# Designing a minibinder against a bacterial BolA/IbaG protein

An exposed β-strand edge sets a binder two chemical tasks at once. Its backbone amides and carbonyls need partners in the right geometry, while the mix of nonpolar, polar and charged side chains around it has to be accommodated. Here the edge belongs to a bacterial BolA/IbaG family iron-sulfur metabolism protein, and the starting design is a largely helical, 92-residue minibinder that lays a short strand alongside it.

Target sequence: MKLCDQIQKALEAHFKTVLIRDERGDGHFVQVVCVDDIFNGQSLVARSRGINKVVLPWQEKVHAWSVKGFTFDEWERKKDTFEYQQYQHYPKY

Starting binder sequence: SEEREHARELLKLARKIARSVERYAKKQPDPAGLYRDVRELKRIIREIERLLREPGPPSKRDLKRLNERLKRIVKKNPKVPMPFVFIEGPDD

Backbone model:
Amino acid sequence: MKLCDQIQKALEAHFKTVLIRDERGDGHFVQVVCVDDIFNGQSLVARSRGINKVVLPWQEKVHAWSVKGFTFDEWERKKDTFEYQQYQHYPKY
Amino acid sequence: SEEREHARELLKLARKIARSVERYAKKQPDPAGLYRDVRELKRIIREIERLLREPGPPSKRDLKRLNERLKRIVKKNPKVPMPFVFIEGPDD
């Protein structure tokens, strides 16, 4: 199982929608988006802390991480933009 | 404030990156480009420290700009020991 697939599977156990992108295709920079209304009322730091706890087993394997937590309202405004159409998407519904 | 919380985390990250880049540079045969990056990192650190000393919260735009500057340095130096975790939000 590819590294990003393992990370995505772990995150999907905790968040409704998970997108993950290996920006360079070499595993050096991994971008993570989690969408869940559990983020309502949470600061950027709090959202990131929740995501980071889940990905901790993989953190040492990747040079740099970008982690973003969205509510569904926030995601609705961003999901169709060019940036987020480039993410690998495996929704749980 | 939420912006001050973010700025404190960004400062921790910037300091971590600067330490890692500087340690790496000391071991390289031609480190001039890495030391240029260390100087830019020190400028970023001083800017975040200034924002945290000022009354009122740092602007979200300033924090995003500083975050992007850090990301550029990390991306151009993939051999520098890691990991670096960037905290970002729904805004671009």
């Amino acid at each position: 199982m590819k590294l990003c697939d393992q990370i995505q599977k772990a995150l999907e156990a905790h968040f409704k929608t998970v997108l993950i992108r290996d920006e360079r295709g070499d595993g050096h920079f991994v971008q993570v988006v989690c969408v869940d209304d559990i983020f309502n009322g949470q600061s950027l730091v709090a959202r990131s802390r929740g995501i980071n706890k889940v990905v901790l087993p993989w953190q040492e394997k990747v040079h740099a991480w970008s982690v973003k937590g969205f509510t569904f309202d926030e995601w609705e405004r961003k999901k169709d933009t060019f940036e987020y159409q480039q993410y690998q998407h495996y929704p749980k519904y | 404030s939420e912006e001050r919380e973010h700025a404190r985390e960004l400062l921790k990250l910037a300091r971590k990156i600067a330490r890692s880049v500087e340690r790496y540079a000391k071991k390289q045969p031609d480190p001039a480009g890495l030391y240029r990056d260390v100087r830019e990192l020190k400028r970023i650190i001083r800017e975040i420290e200034r924002l945290l000393r000022e009354p009122g919260p740092p602007s979200k735009r300033d924090l995003k700009r500083l975050n992007e500057r850090l990301k550029r340095i990390v991306k151009k130096n993939p051999k520098v020991p890691m990991p670096f975790v960037f905290i970002e939000g729904p805004d671009d």

All structures and binding changes described here are computed predictions, not measurements. Each variant is compared with its parent, the best design up to that point.

## 1. F86→D

F86 sits in the binder's strand and makes backbone hydrogen bonds with target W65 and V67. With aspartate here, the variant is predicted to bind much more weakly and is dropped.

D86 keeps the bond to target W65 and rests against S66, but the pairing with V67 is gone. Binder F84 and I87 also lose packing. A short, charged side chain is probably costly to desolvate here and unsettles the strand around it.

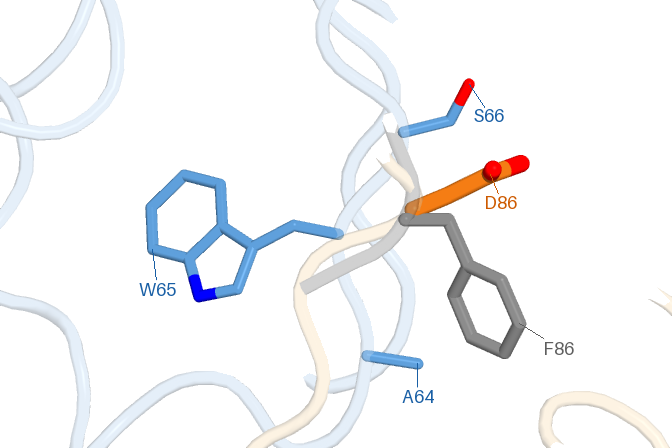
F86→D, with the old side chain in gray, the new one in orange and target A64, W65 and S66 in blue. These views use one predicted model apiece and draw its polar contacts as dashes; some don't hold up in repeat predictions, and the text doesn't count them.

## 2. K71→E

K71, in the binder's third helix, only grazes target F29. Reversing its charge is predicted to weaken binding, so lysine stays.

E71 makes marginal contact with target F29 and S66, while binder D91 gains a salt bridge to target K78. These contacts do not explain the loss.

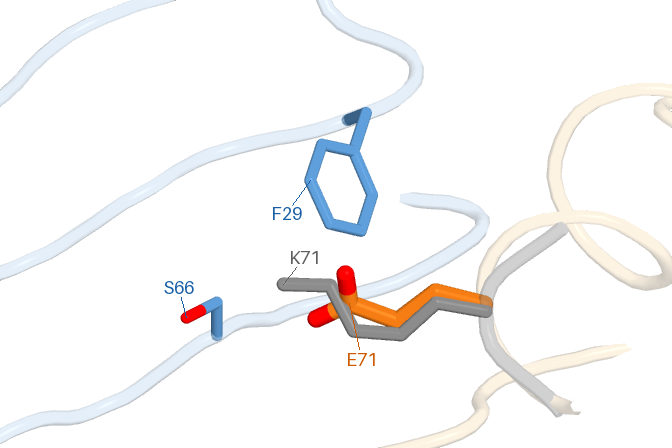
K71→E beside target F29 and S66.

## 3. I87→Y

The binder's strand residue I87 lies against L44, V45 and S48 of a target helix. The tyrosine variant is predicted to bind more tightly and becomes the parent.

Y87 keeps target V45 and S48, gives up L44, and reaches R49 and V67. A longer side chain without isoleucine's branch at the β-carbon may fit better into this partly polar space between the target's helix and strand.

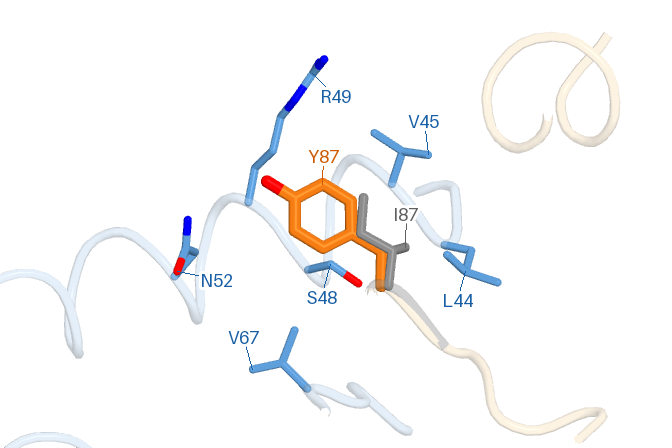
I87→Y among target L44, V45, S48, R49, N52 and V67.

## 4. M82→G

M82 lies in the loop leading into the binder's strand and just brushes target H63. Removing its side chain is predicted to strengthen binding, and G82 is carried forward along with Y87.

Glycine itself hardly contacts target E60 and H63, but its surroundings shift. Binder P78 now meets target H28, and binder V80 gains a backbone hydrogen bond to target H63 as binder V74 loses one. Farther off, the backbone of binder D91 bonds to target K78. Glycine's small size and backbone freedom may let the loop settle more favorably.

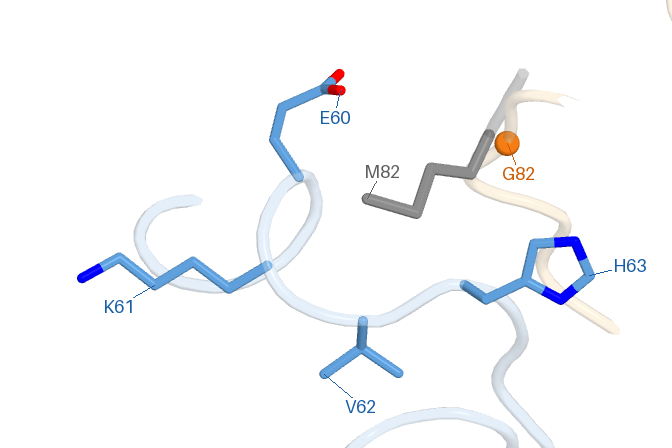
M82→G near target E60, K61, V62 and H63.

## 5. G89→K

G89, in the binder's tail beyond the strand, has only faint contact with target L44 and K68. A lysine here is predicted to bind more weakly, and the parent stands.

K89 leans on target L44, but binder Y87, P90 and D91 lose their respective contacts with target N52, E74 and K78. The tail may need glycine's flexibility to follow the target surface.

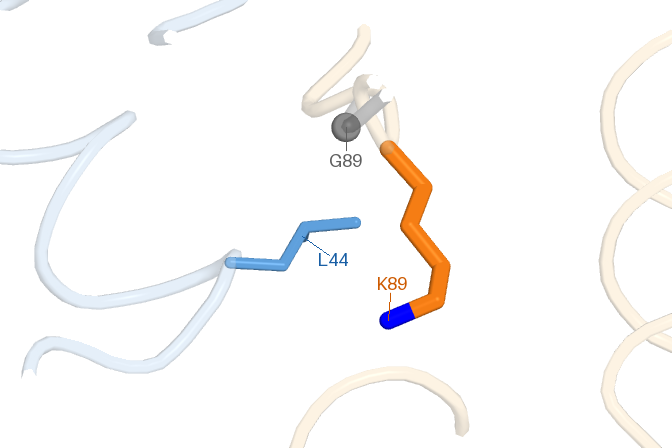
G89→K next to target L44.

## 6. E88→T

Just past the binder's strand, E88 hydrogen-bonds to target S66, pairs its backbone with V67 and lies against K68. Threonine is predicted to weaken binding sharply and is not kept.

T88 retains the backbone pairing and the contact with target K68, and trades the S66 bond for one to the V67 backbone. Binder Y87 loses touch with target N52. Such modest changes hardly account for so large a drop, but a short, β-branched residue may suit the exit from the strand poorly.

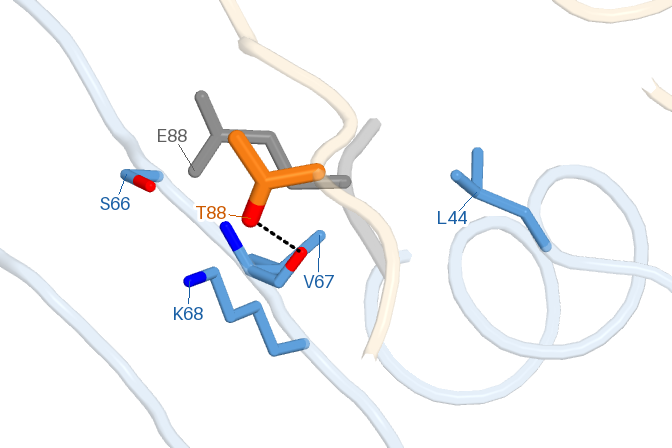
E88→T with target L44, S66, V67 and K68.

## 7. K75→M

K75, in the binder's third helix, forms a salt bridge with target E23 and rests on F29. Methionine leaves predicted binding about the same, so the parent is retained.

M75 still contacts target F29, although the salt bridge disappears and binder K71 no longer lies against that ring. The ion pair seems to add little, as is common when water competes for the charges.

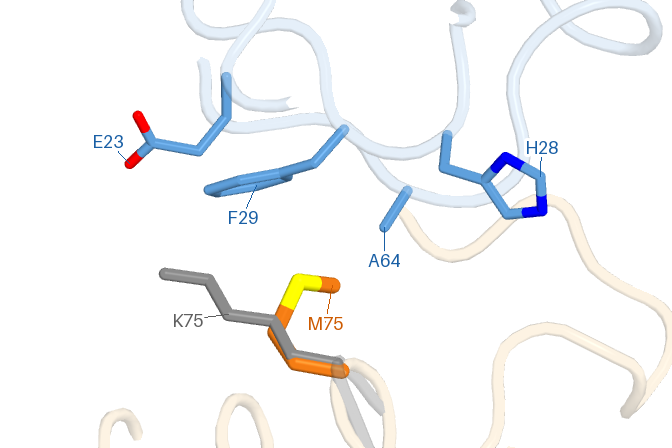
K75→M near target E23, H28, F29 and A64.

## 8. E9→Q

From the binder's first helix, E9 touches target V45 and pairs with the charge of R49. The glutamine variant is predicted to bind about as tightly as the parent and is not adopted.

Q9 loses the salt bridge and only skims target V45. Meanwhile, binder V85 gains contact with target V67, and binder K12 is no longer close to the like charge of target R49. These changes may offset one another.

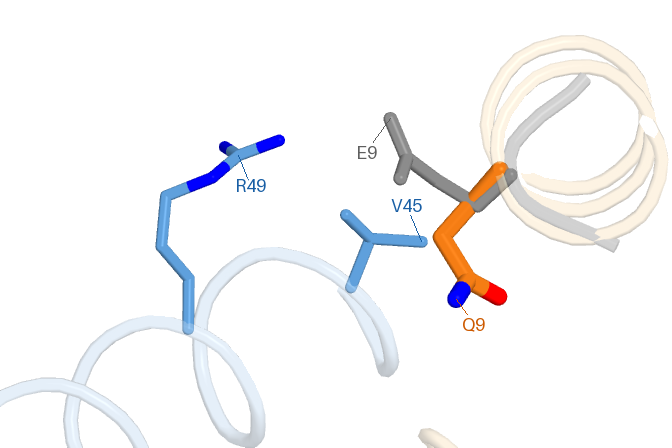
E9→Q beside target V45 and R49.

## 9. F86→L

In the current parent, binder F86 packs against target W65 as well as pairing with the W65 and V67 backbone. The mutation to leucine is predicted to weaken binding, and phenylalanine stays.

L86 preserves the pairing but loses the packing on target W65. Binder P78 also leaves target H28, while binder V74 regains its bond to target H63. Hydrophobicity alone appears insufficient, and the broad, flat ring probably matters.

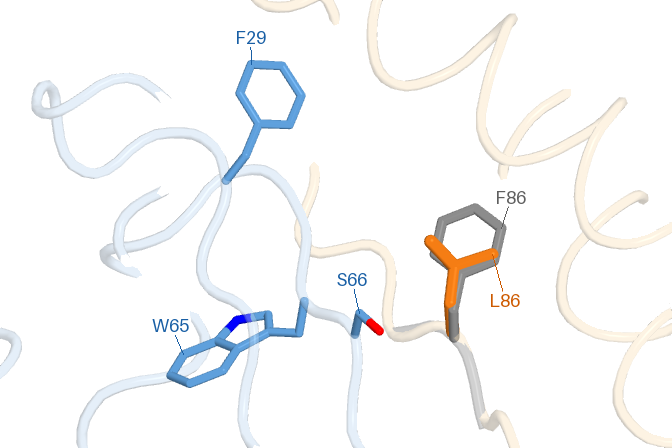
F86→L with target F29, W65 and S66.

## 10. E88→Q

This mutation neutralizes binder E88, which contacts target S66, V67 and K68, while preserving its length. Predicted binding is essentially unchanged, and glutamate remains.

Q88 loses the bonds to target S66 and V67, bonds instead to S48 and the G69 backbone, and lies against L44 and K68. Binder P90 moves from target F70 and E74 to L44. Set beside the threonine result, this suggests that side-chain length and shape matter more than the charge or the bond to target S66.

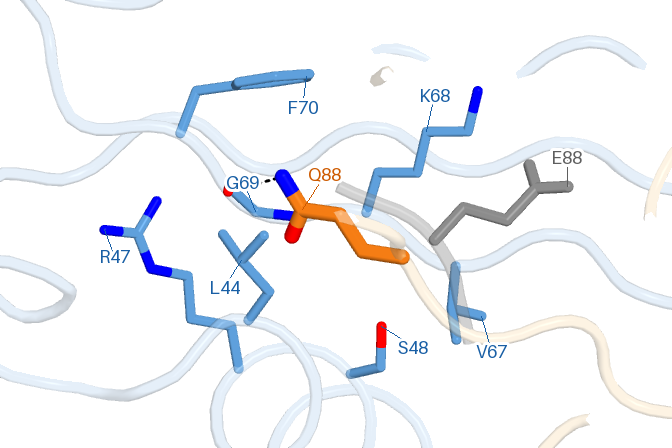
E88→Q among target L44, S48, V67, K68, G69 and F70.

## 11. F86→H

Histidine puts a smaller, more polar ring in place of binder F86, which rests on target W65. This variant is predicted to bind more weakly and is set aside.

H86 keeps the strand pairing and adds a hydrogen bond to the backbone of target W65, but no longer packs against that residue. Among other shifts, binder P78 and P90 lose target H28 and F70, respectively. As with aspartate and leucine, the likely cost is the missing phenyl surface.

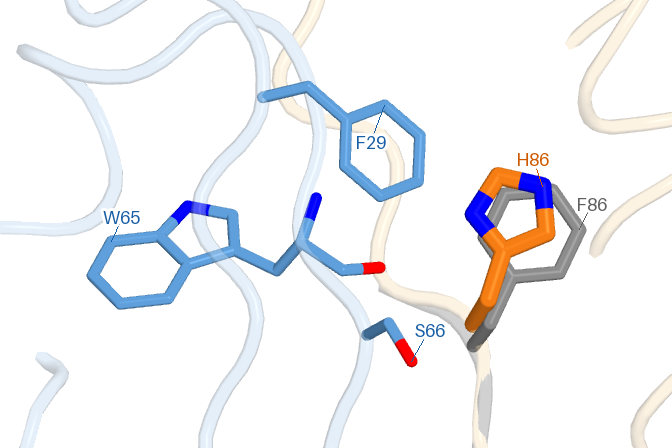
F86→H with target F29, W65 and S66.

## 12. K75→E

Binder K75, the salt-bridge partner of target E23 and a neighbor of F29, now takes the opposite charge. No clear change in binding is predicted, and the parent stands.

E75 loses the bridge but stays against target F29. Lysine, methionine and glutamate all offer that ring a stretch of methylene groups, which may be all this position needs.

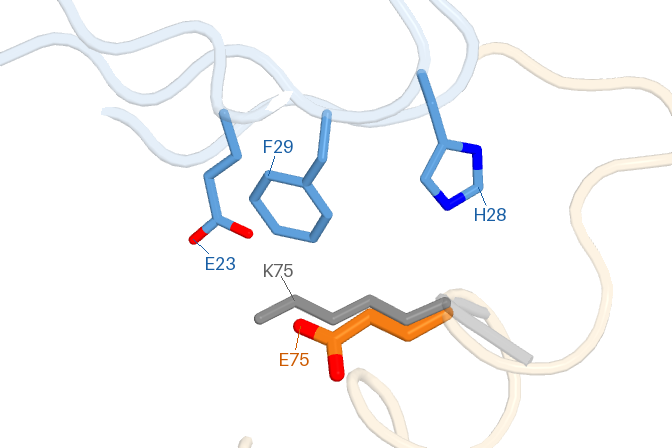
K75→E near target E23, H28 and F29.

## 13. Y87→Q

In the parent, binder Y87 spans target V45, S48, R49, N52 and V67. With glutamine, the design is predicted to bind about equally well, and tyrosine is kept.

Q87 packs only against target S48, and the salt bridge from binder E9 to target R49 is lost. The contacts do not explain this tolerance. It suggests that the earlier gain owes more to replacing β-branched isoleucine than to adding a ring.

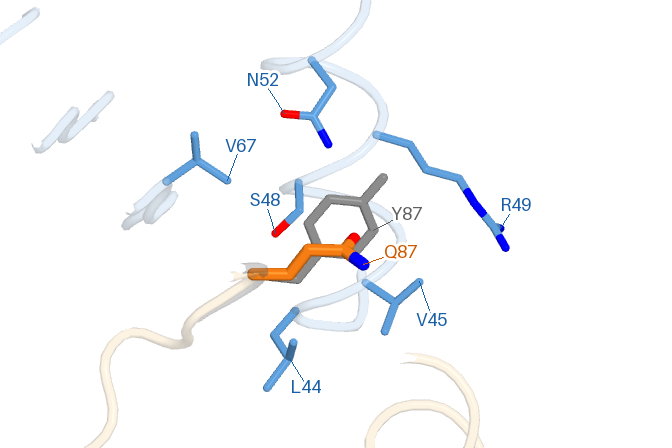
Y87→Q among target V45, S48, R49, N52 and V67.

## 14. Y87→F

Phenylalanine removes just the hydroxyl from binder Y87, which lies between the target's helix and V67. Predicted binding holds steady, so the parent does not change.

F87 touches the same target residues, V45, S48, R49, N52 and V67. The hydroxyl therefore appears dispensable.

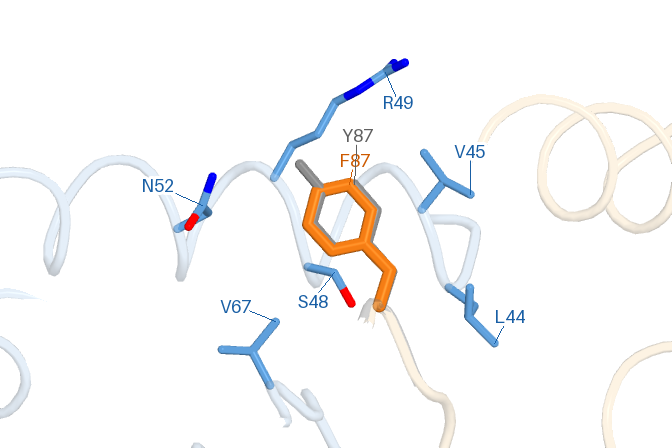
Y87→F against target V45, S48, R49, N52 and V67.

## 15. S59→T

S59 sits in a binder loop and has no consistent contact with the target. Threonine is predicted neither to strengthen nor to weaken binding, and is not carried forward.

T59 also stays clear of the interface, so its extra methyl group presumably has nothing on the target to act on.

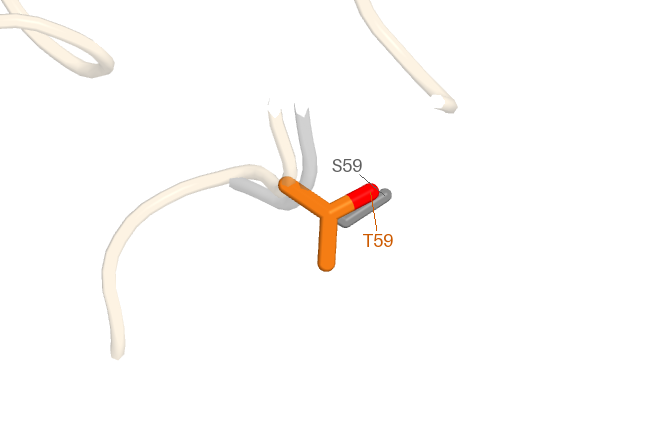
S59→T, with no target residue near enough to draw.

## 16. E5→L

E5, in the binder's first helix, hydrogen-bonds to target S43 and touches V45. The leucine variant is predicted to bind much like the parent, which is retained.

L5 keeps the contact with target V45, but its side chain cannot hydrogen-bond. The bond to target S43 probably contributes little.

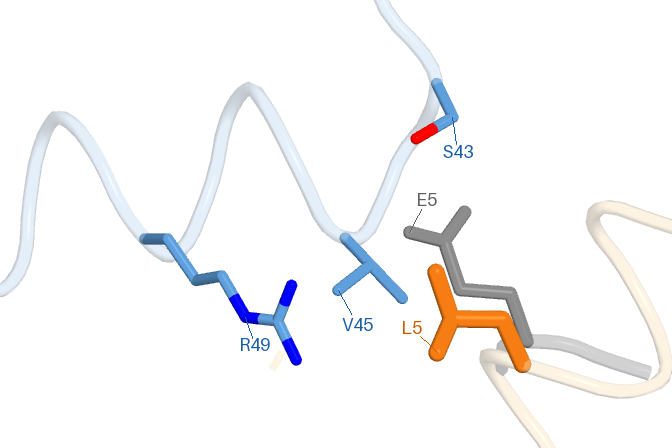
E5→L beside target S43, V45 and R49.

## 17. D91→E

Near the binder's C-terminus, D91 bonds through its backbone to target K78 and sits close to the like charge of target E83. Lengthening it to glutamate makes little difference to predicted binding, and aspartate stays.

E91 only brushes target K78 and is no longer close to E83. A lost bond and a relieved repulsion may cancel, or both may be minor at the chain's end.

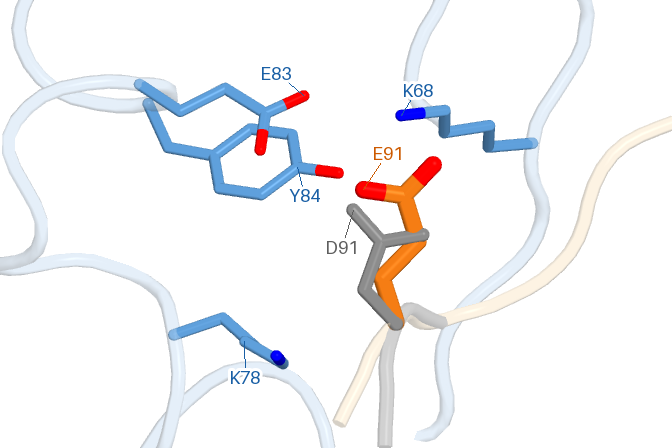
D91→E with target K68, K78, E83 and Y84.

## 18. G82→L

Leucine returns a sizeable side chain to the binder loop at G82, which scarcely meets target E60 and H63. The mutation is predicted to weaken binding, so glycine remains.

L82 lies against target H63. Among other changes, binder P78 loses target H28 and binder V74 regains its bond to target H63, echoing the arrangement with methionine. Bulk here seems to hold the loop in a less favorable shape, even when it adds a direct contact.

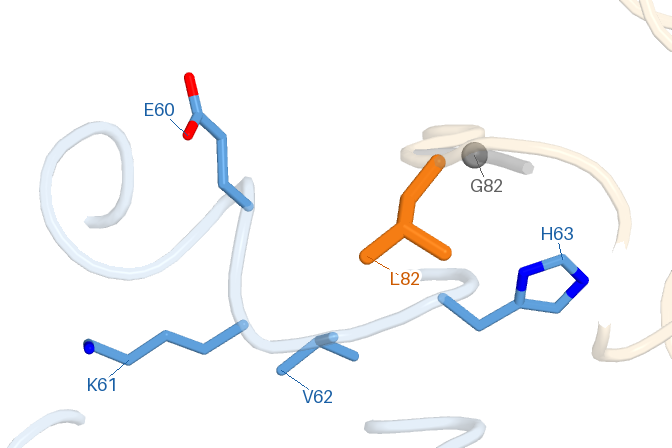
G82→L near target E60, K61, V62 and H63.

## 19. N77→Q

N77, in the loop after the binder's third helix, makes a backbone hydrogen bond to target H63. The glutamine variant is predicted to match the parent in binding and is not adopted.

Q77 makes the same bond. Because it comes from the main chain, a slightly longer side chain probably matters little.

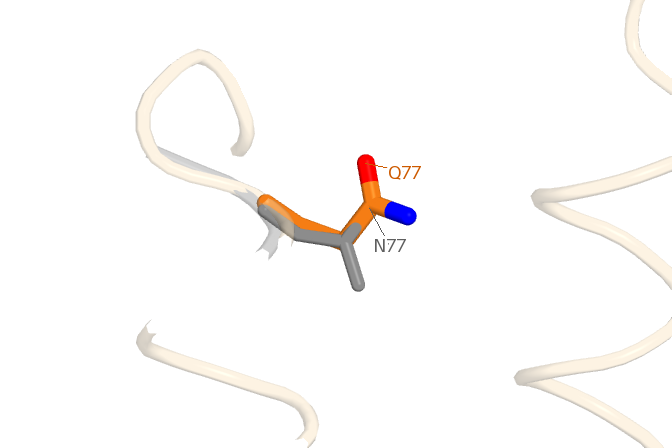
N77→Q, with no target residue close enough to be drawn.

## The resulting design

The best design combines I87→Y and M82→G. It is predicted to bind much more tightly than the starting design, and its interface is modelled with confidence.

Final binder sequence: SEEREHARELLKLARKIARSVERYAKKQPDPAGLYRDVRELKRIIREIERLLREPGPPSKRDLKRLNERLKRIVKKNPKVPGPFVFYEGPDD

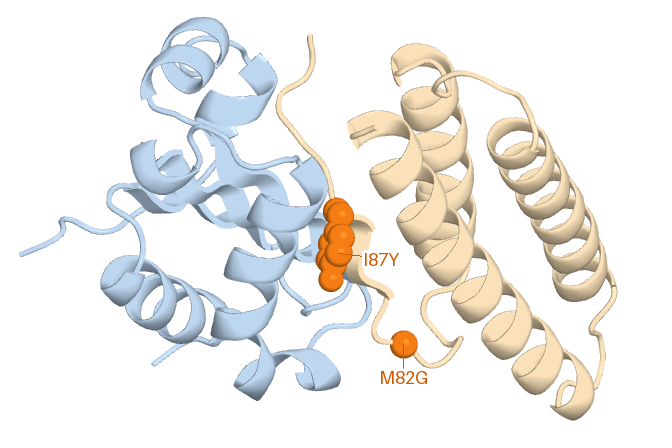
The final complex, with the target in pale blue, the binder in pale orange and the changed positions, I87→Y and M82→G, as orange spheres.

## What this target wants from a binder

The predictions favor an interface built on strand pairing, with the backbone of binder F84, F86 and E88 running along target H63, W65 and V67. Binder position 86 does best with phenylalanine against target W65. Position 87 accepts tyrosine, phenylalanine or glutamine about equally, while position 88 suits a long side chain such as glutamate or glutamine. On either side of this segment, glycine is favored at binder positions 82 and 89, probably because it lets the loops follow the target surface.

The outer polar contacts look more negotiable, since those of binder E5, E9, K75 and D91 can each be given up individually with little predicted effect. The predictions argue most strongly against aspartate at binder position 86 and threonine at 88. They also disfavor leucine or histidine at 86, isoleucine at 87, methionine or leucine at 82, lysine at 89 and glutamate at 71.